# Side-chain replacements in an antibody Fv designed against an ESAT-6-like protein

A proline set within a helix was the most distinctive residue of the site on the target, a bacterial ESAT-6-like protein. Its nonpolar ring lay on a helical surface rich in glutamines and charged side chains. All structures and changes in binding described here were computed, and none was measured.

Target sequence: MSYDVIKLDYELADEMVATFQQGVEQLQDTMQEMQQIANMLEEGALLGQGGQAFTEAIRNKLAPALSRLTDKFQELAEDVKAAKQYMMEADRESKAQFGN

Starting Fv: VH: DVQLQESGPSLVKPSQTLSLTCSVTGDSITRKGWSWIRKFPGNRLEYMGYVYLNGIIYYNPSLKSRISITRDTSKNQYYLDLNSVTTEDTATYYCANVNLRYWGQGTLVTVSA VL: DIVLTQSPATLSVTPGNSVSLSCRASQSVDDNLHWYQQKSHESPRLLIKAASTLMSGIPSRFSGSGSGTDFTLSINSVETEDFGMYFCQQDDEMPFTFGGGTKLEIK

Folding the sequences together gives this model.
Amino acid sequence: MSYDVIKLDYELADEMVATFQQGVEQLQDTMQEMQQIANMLEEGALLGQGGQAFTEAIRNKLAPALSRLTDKFQELAEDVKAAKQYMMEADRESKAQFGN
Amino acid sequence: DVQLQESGPSLVKPSQTLSLTCSVTGDSITRKGWSWIRKFPGNRLEYMGYVYLNGIIYYNPSLKSRISITRDTSKNQYYLDLNSVTTEDTATYYCANVNLRYWGQGTLVTVSA
Amino acid sequence: DIVLTQSPATLSVTPGNSVSLSCRASQSVDDNLHWYQQKSHESPRLLIKAASTLMSGIPSRFSGSGSGTDFTLSINSVETEDFGMYFCQQDDEMPFTFGGGTKLEIK
């Protein structure tokens, strides 16, 4: 019972880390797709003030925002890893103290 | 632990290309974005540009015709090339990750005849 | 380009006293404003990210506040190790820019 609950928590932590890393990869793909659109607009696909504003928004605003979000996801993944380590230490200490 | 180390010449003649290398240890350069920053005499800092995780490049518009940032993932290094330098390019050059948390030690490059 | 204006340019303080450093942006950067310390012959060190988030390993006497265009770095009970240059930096939009710096020196 207690061992099975602890094992489930550790597996959930690993899944959360993997999910955050998949989110990082998807954010990178999104940035690349947006950059491709900005390049197409600059090469003449849609010239004018609207196309320039969209291109500038991609290069100057969106890319920095995606970079900050990517960093946050990586930080959250590291926080989950640290929490898992604390849970493993607490479980080992509890079992040693009570013979569980 | 991520560590960065700049290397390259400390003296460059006007009109030549300034070329610097940043060696990264403790992580793969494909897992983070990487930047170049320079600090002029008088403590003015300038963000020069970056290369992102998937190879996307950004350059400060003030440098766009002169700057090139590239990387070599097999050596875990990324590079700065600044063309047609003048004495106004004399500065301490830093490599750093894109969010500017990890910095190299800096290398002073003097542009002088 | 977003201009960051730091004041004062130099701040002289006796250790033990508290100080505040100002950074003003030419347009809103929301909370995308960061504070660095740079001592002589060292690289910049990130103190505060996102206006108010204290980085791990930075003493709790440092704090940041503000949003939009007006930002403050506060140091309660300055210690001798705190003397040096302080820069603000924005990453709200490219190109990223830095303030001109405030030199914190012993009175």

Residues were numbered sequentially along each chain. In the starting model, the heavy-chain CDR-H2 loop covered target Q28, M31 and Q32, while heavy-chain N99 in CDR-H3 reached target S67 and D71. The light-chain CDR-L3 loop ran across target N60, K61, R68 and the proline, P64. This design was the first incumbent, and each round was built on the incumbent and compared with it.

## 1. Heavy-chain L53Q and I56M

Heavy-chain L53Q and I56M left the modelled interface about level and were not kept. In CDR-H2, glutamine rested against target Q28 as leucine had, while methionine stayed on target M31 and exchanged Q32 for Q35. The new side chains apparently offered equivalent packing.

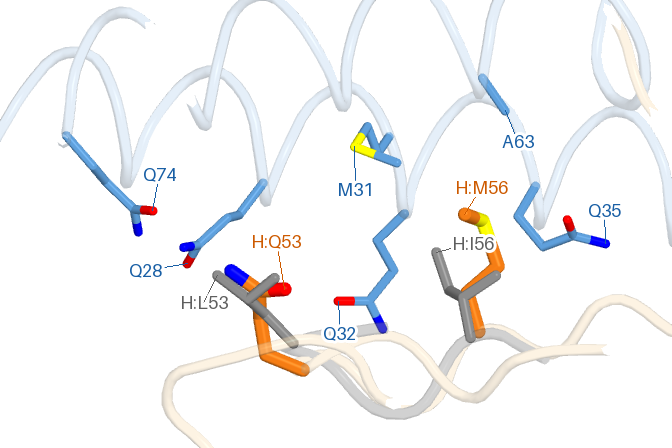
Heavy-chain L53Q and I56M near target Q28, M31, Q32 and Q35, with old side chains gray, new ones orange and target residues blue. These views use one predicted model apiece and draw its polar contacts as dashes; the discussion ignores those that don't recur across predictions.

## 2. Light-chain E93M

With light-chain E93M the modelled interface improved, and this design became the incumbent. Both side chains lay against target N60 and K61 from CDR-L3. Methionine can cover the hydrocarbon part of a lysine without burying a charge, but the unchanged contacts did not explain the gain.

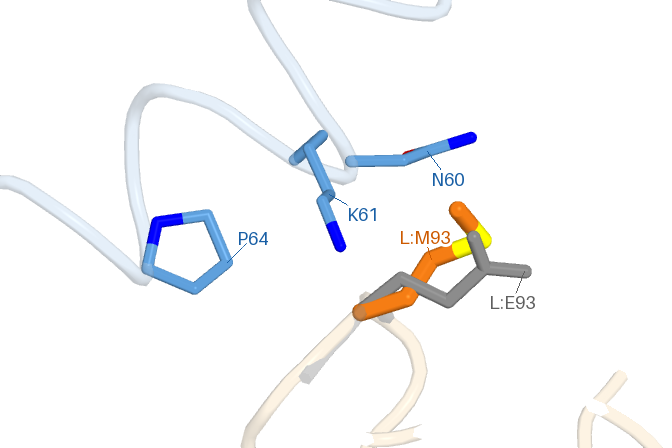
Light-chain E93M beside target N60, K61 and P64.

## 3. Light-chain N32Y and M94L

Light-chain N32Y and M94L made no appreciable difference to the modelled interface, so the incumbent stood. In CDR-L1, tyrosine still touched target R68 but lacked the asparagine's hydrogen bond, and light-chain D91 lost its packing against that arginine. Leucine preserved the methionine's contacts with target N60 and P64, including a hydrogen bond between its backbone and that of N60.

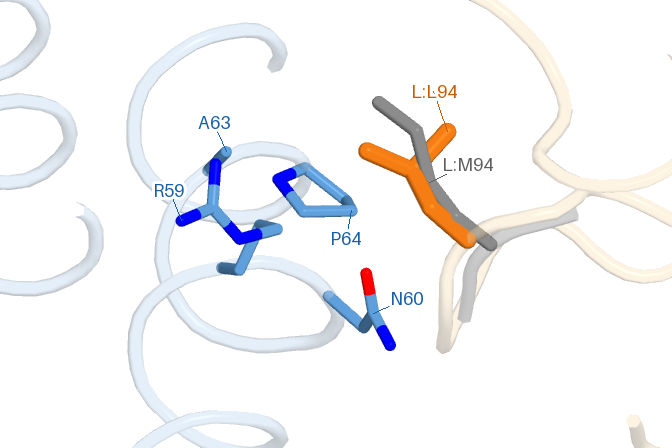
Light-chain M94L with target R59, N60, A63 and P64.

## 4. Light-chain D91N and M94L

Pairing light-chain D91N with M94L improved the modelled interface, and both were carried forward. Each CDR-L3 position retained its packing and its backbone hydrogen bond, 91 to target R68 and 94 to target N60. Elsewhere, heavy-chain N99 gained a hydrogen bond to target S67, and heavy-chain Y52 lost its packing against target T70. The local contacts gave no clear reason for the gain, and neither replacement could be credited alone.

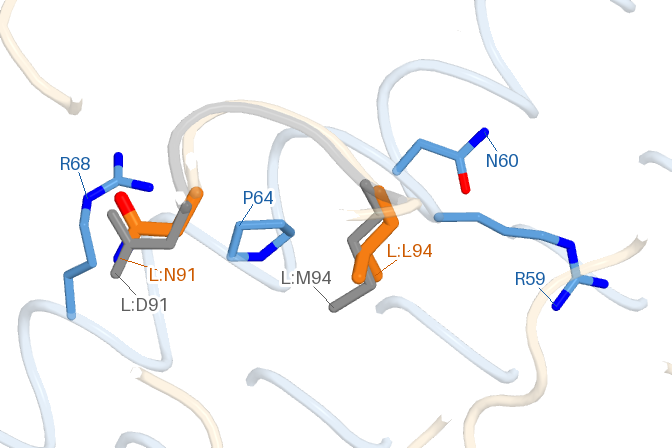
Light-chain D91N and M94L near target N60, P64 and R68.

## 5. Light-chain F96L

The modelled interface deteriorated sharply with light-chain F96L, which was discarded. The CDR-L3 phenylalanine had rested on target P64, whereas leucine made no lasting contact with the target. Aromatic faces pair well with proline rings, and the smaller aliphatic side chain probably could not span the gap. New packing between heavy-chain N99 and target D71 did not compensate.

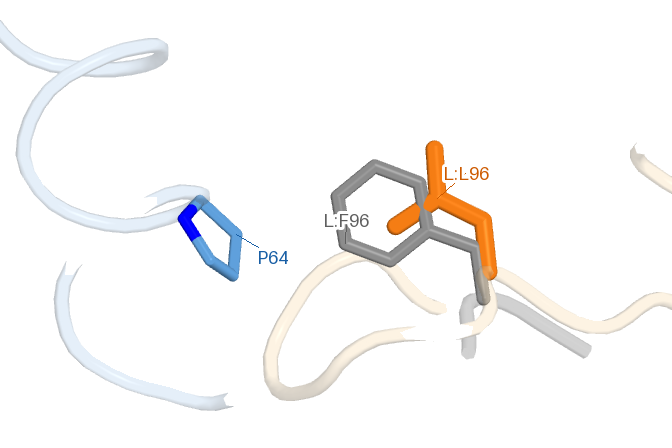
Light-chain F96L and target P64.

## 6. Heavy-chain N99V and light-chain N91D

Heavy-chain N99V with light-chain N91D caused the modelled interface to deteriorate, and neither was retained. Heavy-chain N99 had hydrogen-bonded to target S67 and D71, but valine, lacking a polar side chain, merely leaned against D71. The light-chain aspartate added a salt bridge to target R68. Losing the CDR-H3 amide plausibly outweighed that addition, although this round did not separate the two.

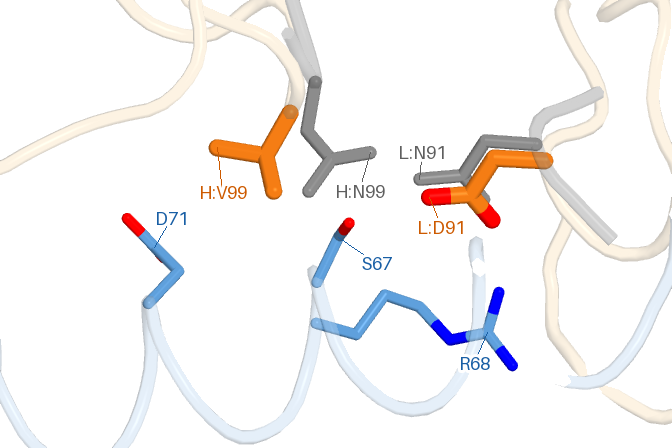
Heavy-chain N99V and light-chain N91D with target S67, R68 and D71.

## 7. Light-chain M93E

The reversion light-chain M93E left the modelled interface essentially unchanged, and methionine stayed. Glutamate touched target N60 but not K61, whereas methionine had touched both. The advantage seen in round 2 therefore seemed to depend on the surrounding sequence.

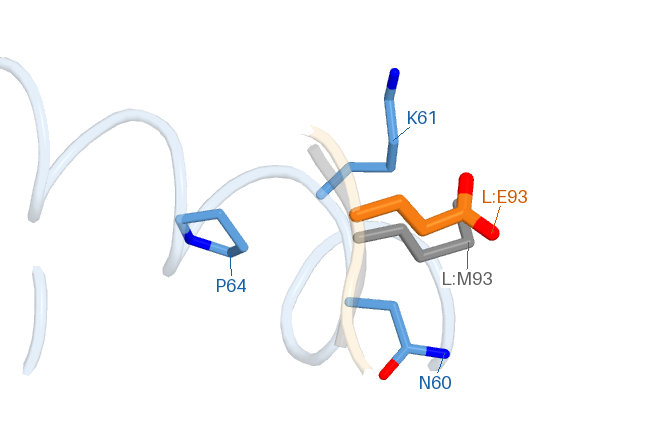
Light-chain M93E next to target N60, K61 and P64.

## 8. Heavy-chain N54L and N99G

After heavy-chain N54L and N99G, the modelled interface deteriorated and the incumbent remained. In CDR-H2, leucine lay against target Q28 and Q32 but could not reproduce the asparagine's hydrogen bond to the Q28 backbone. In CDR-H3, glycine gave up the bonds to target S67 and D71. Heavy-chain Y52 gained contact with target Q28, but either lost amide could have outweighed this.

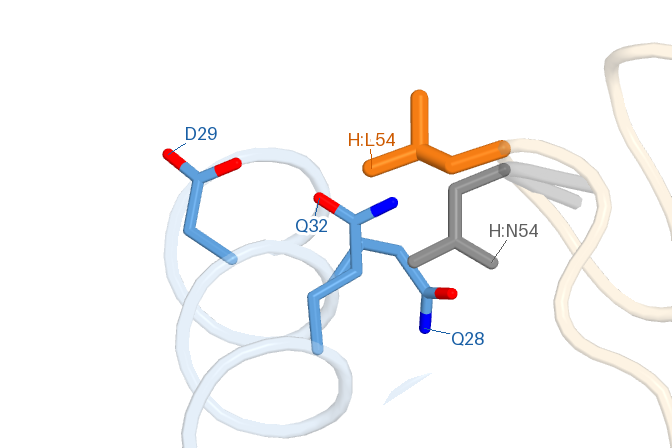
Heavy-chain N54L near target Q28, D29 and Q32.

## 9. Heavy-chain N99G

Made alone, heavy-chain N99G also caused the modelled interface to deteriorate and was dropped. Glycine only grazed target D71, where asparagine had hydrogen-bonded to both S67 and D71. This replacement was thus sufficient for a loss, presumably because no side chain remained to meet that polar patch, and perhaps because glycine loosened the short loop.

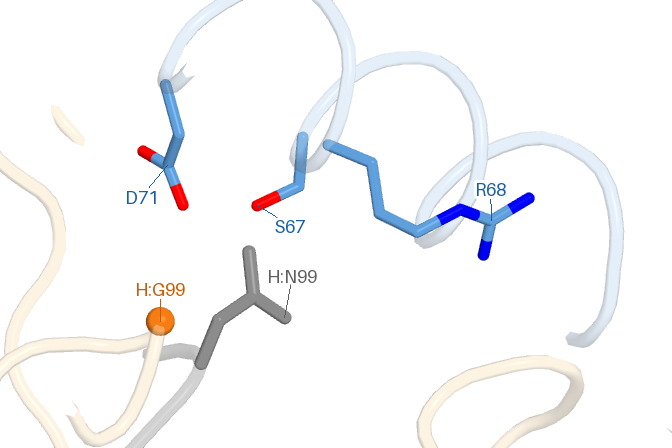
Heavy-chain N99G with target S67, R68 and D71.

## 10. Heavy-chain R31S and Y58L

Heavy-chain R31S and Y58L improved the modelled interface and entered the incumbent. Position 31 in CDR-H1 bonded to target Q74 through its backbone, which serine preserved. In CDR-H2, tyrosine had made no persistent target contact, whereas leucine settled against target A63, a suitable nonpolar partner.

Heavy-chain Y50 now touched and hydrogen-bonded to target S67, while heavy-chain N99 lost its bond to that serine. Heavy-chain Y52 also reached target Q28. The smaller leucine may have let the loop sit closer, but its effect was not isolated.

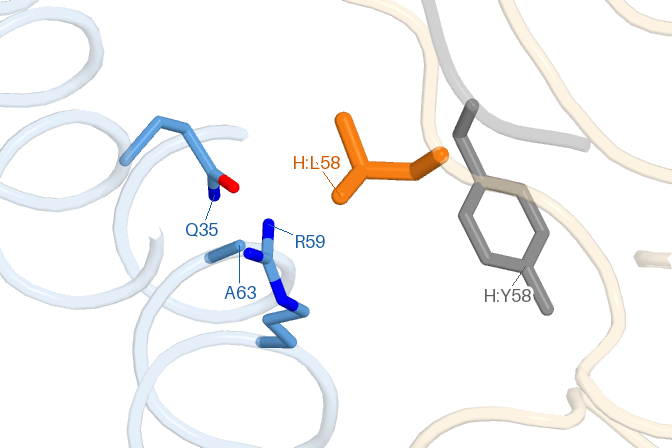
Heavy-chain Y58L beside target Q35, R59 and A63.

## 11. Heavy-chain N54Y

Heavy-chain N54Y brought a large deterioration of the modelled interface and was rejected. Like leucine in round 8, tyrosine contacted target Q28 and Q32 without the hydrogen bond to the Q28 backbone. Its neighbours also suffered: heavy-chain Y52 lost its hydrogen bond to target T70, heavy-chain L53 its packing there, and heavy-chain Y50 its packing against target S67. The compact amide probably helped to position the whole CDR-H2 loop.

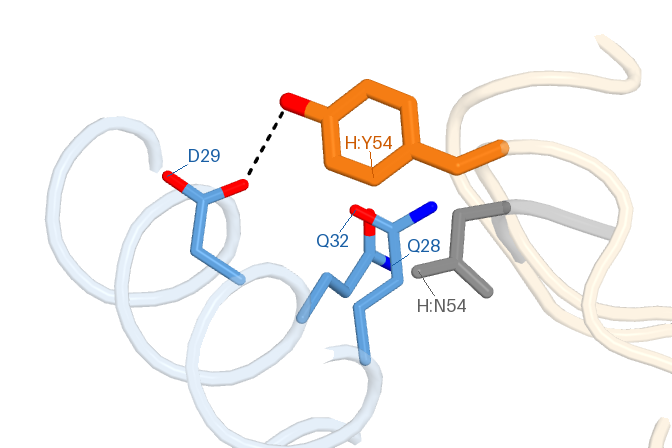
Heavy-chain N54Y with target Q28, D29 and Q32.

## 12. Heavy-chain N99Y and light-chain F96L

When heavy-chain N99Y accompanied light-chain F96L, the modelled interface deteriorated severely, and the incumbent held. Tyrosine lay against target D71, as the asparagine by then did. Leucine again failed to engage target P64, and heavy-chain Y50 lost its packing against target S67. Given round 5, the missing phenylalanine could account for the result, leaving the tyrosine's effect unknown.

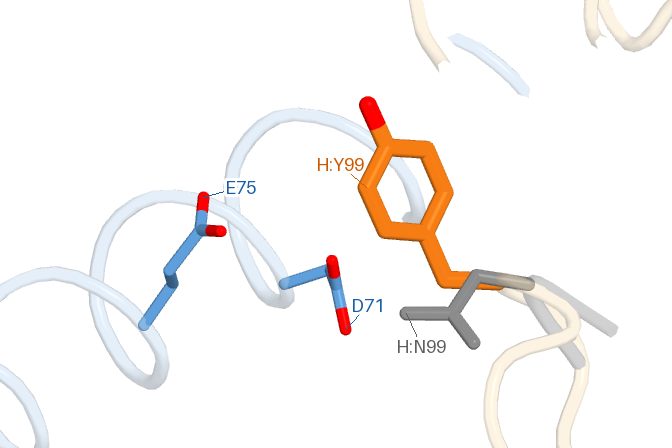
Heavy-chain N99Y near target D71 and E75.

## 13. Heavy-chain Y52L and light-chain M93L

The modelled interface deteriorated under heavy-chain Y52L and light-chain M93L, so both were set aside. The CDR-H2 tyrosine had spanned target Q28, M31, S67 and T70 and hydrogen-bonded to T70, but leucine reached only M31. Heavy-chain Y50 and L58 also parted from target S67 and A63, respectively. Because light-chain position 93 kept its contacts, the lost tyrosine was the likelier cause.

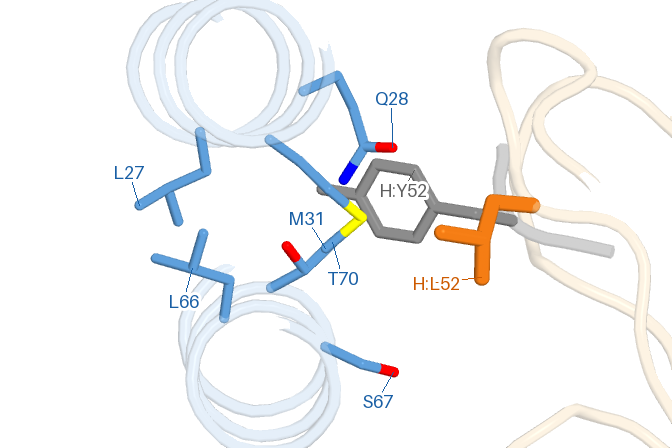
Heavy-chain Y52L among target Q28, M31, S67 and T70.

## 14. Light-chain D92N and L94I

Light-chain D92N and L94I neither improved nor worsened the modelled interface noticeably and were not adopted. Asparagine forfeited the aspartate's salt bridge to target K61 and only brushed the surface, while isoleucine reproduced the leucine's contacts with target N60 and P64. The salt bridge seemed to contribute little, as is common when water competes for the charges.

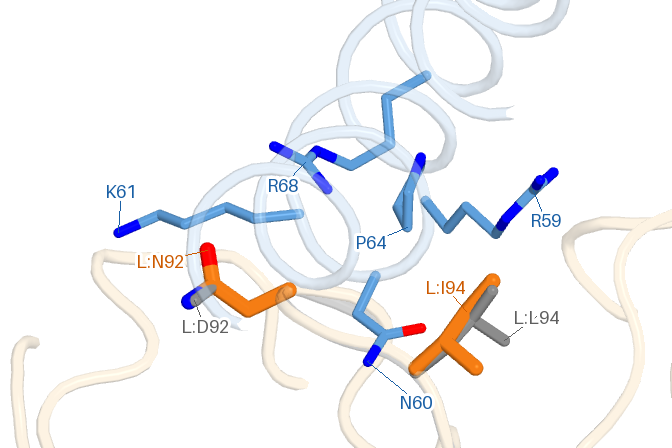
Light-chain D92N and L94I with target N60, K61, P64 and R68.

## 15. Heavy-chain Y52T and light-chain L94F

Combining heavy-chain Y52T with light-chain L94F made the modelled interface deteriorate, and the incumbent was retained. Threonine held none of the tyrosine's contacts, and heavy-chain Y50 and L58 again disengaged from target S67 and A63. A hydroxyl without the ring's reach appeared insufficient. The light-chain phenylalanine kept its backbone bond to target N60 but lost contact with P64, which may also have contributed.

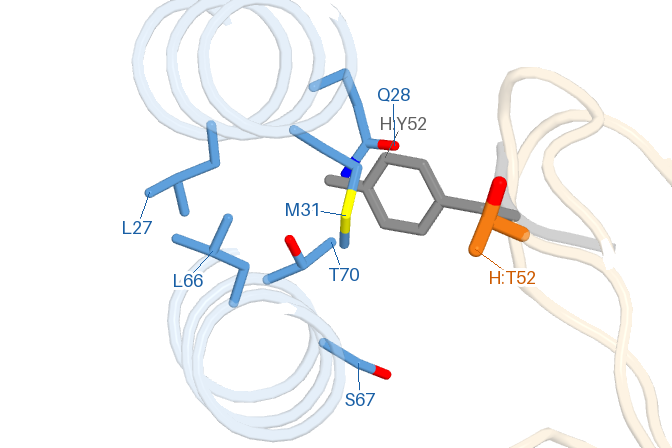
Heavy-chain Y52T near target Q28, M31, S67 and T70.

## 16. Light-chain N91D

With light-chain N91D alone, the modelled interface stayed much the same, and asparagine was kept. Both residues lay against target R68 and bonded to it through their backbone, and no salt bridge formed this time. Charge here seemed to matter little, which pointed to heavy-chain N99V as the probable liability in round 6.

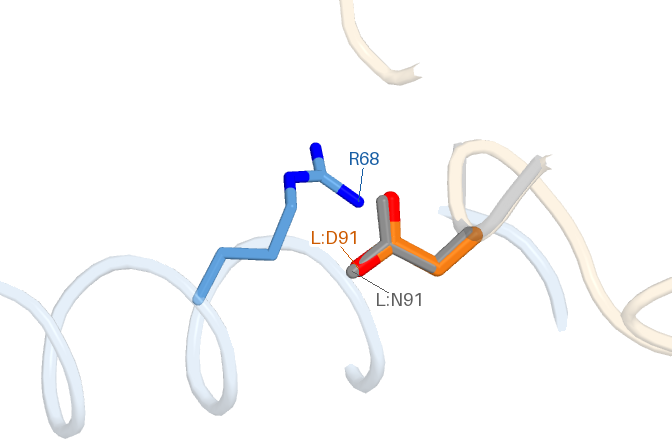
Light-chain N91D and target R68.

## 17. Light-chain D92N and L94M

Little changed in the modelled interface after light-chain D92N and L94M, and the incumbent continued. The salt bridge to target K61 disappeared again, position 94 lost contact with target P64, and light-chain M93 no longer rested on target N60. The backbone bond from position 94 to target N60 survived, which may explain the tolerance.

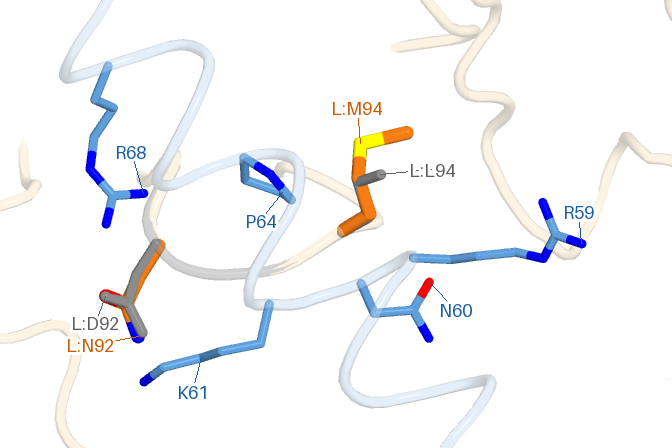
Light-chain D92N and L94M beside target N60, K61, P64 and R68.

## 18. Light-chain D92V and F96I

Light-chain D92V and F96I made the modelled interface deteriorate greatly, and both were discarded. Valine could not form the salt bridge to target K61, isoleucine had no stable contact with target P64, and heavy-chain Y50 lost its packing against target S67. Since the salt bridge had seemed dispensable in rounds 14 and 17, removal of the aromatic ring was the more probable cause.

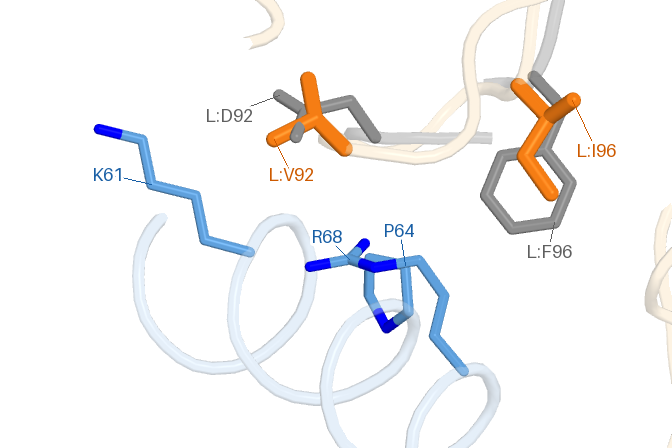
Light-chain D92V and F96I with target K61, P64 and R68.

## The final design and what the predictions favored

The best design was the incumbent from round 10, carrying heavy-chain R31S and Y58L and light-chain D91N, E93M and M94L. Its modelled interface was greatly improved over the start and was predicted with confidence.

Final Fv: VH: DVQLQESGPSLVKPSQTLSLTCSVTGDSITSKGWSWIRKFPGNRLEYMGYVYLNGIILYNPSLKSRISITRDTSKNQYYLDLNSVTTEDTATYYCANVNLRYWGQGTLVTVSA VL: DIVLTQSPATLSVTPGNSVSLSCRASQSVDDNLHWYQQKSHESPRLLIKAASTLMSGIPSRFSGSGSGTDFTLSINSVETEDFGMYFCQQNDMLPFTFGGGTKLEIK

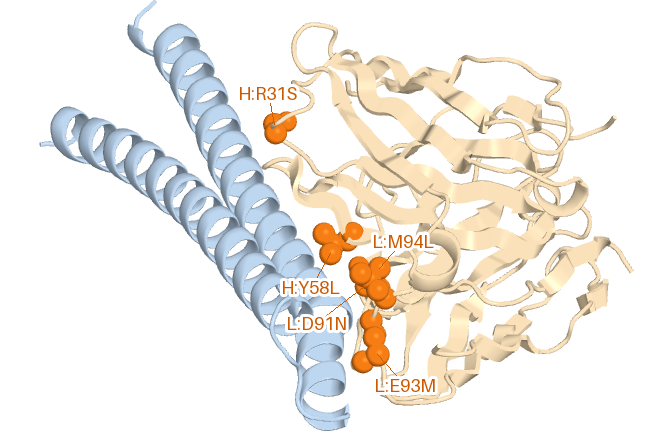
The whole final complex, with the target pale blue, the binder pale orange and side chains that differ from the start as orange spheres.

The predictions most clearly favored an aromatic ring at light-chain 96, against target P64, and a compact hydrogen-bonding amide at heavy-chain 54, against the backbone of target Q28. At heavy-chain 99, beside target D71, they preferred asparagine to glycine and probably to valine. Paired replacements further suggested a tyrosine at heavy-chain 52, reaching from target M31 to T70, and a leucine at heavy-chain 58, over target A63.

Light-chain positions 91 to 94 accepted more variety, with their backbone bonds to target R68 and N60 persisting and their salt bridges adding little evident benefit. The changes to avoid, by these predictions, were an aliphatic residue at light-chain 96, a bulky one at heavy-chain 54, loss of the side chain at heavy-chain 99 and, probably, loss of the ring at heavy-chain 52.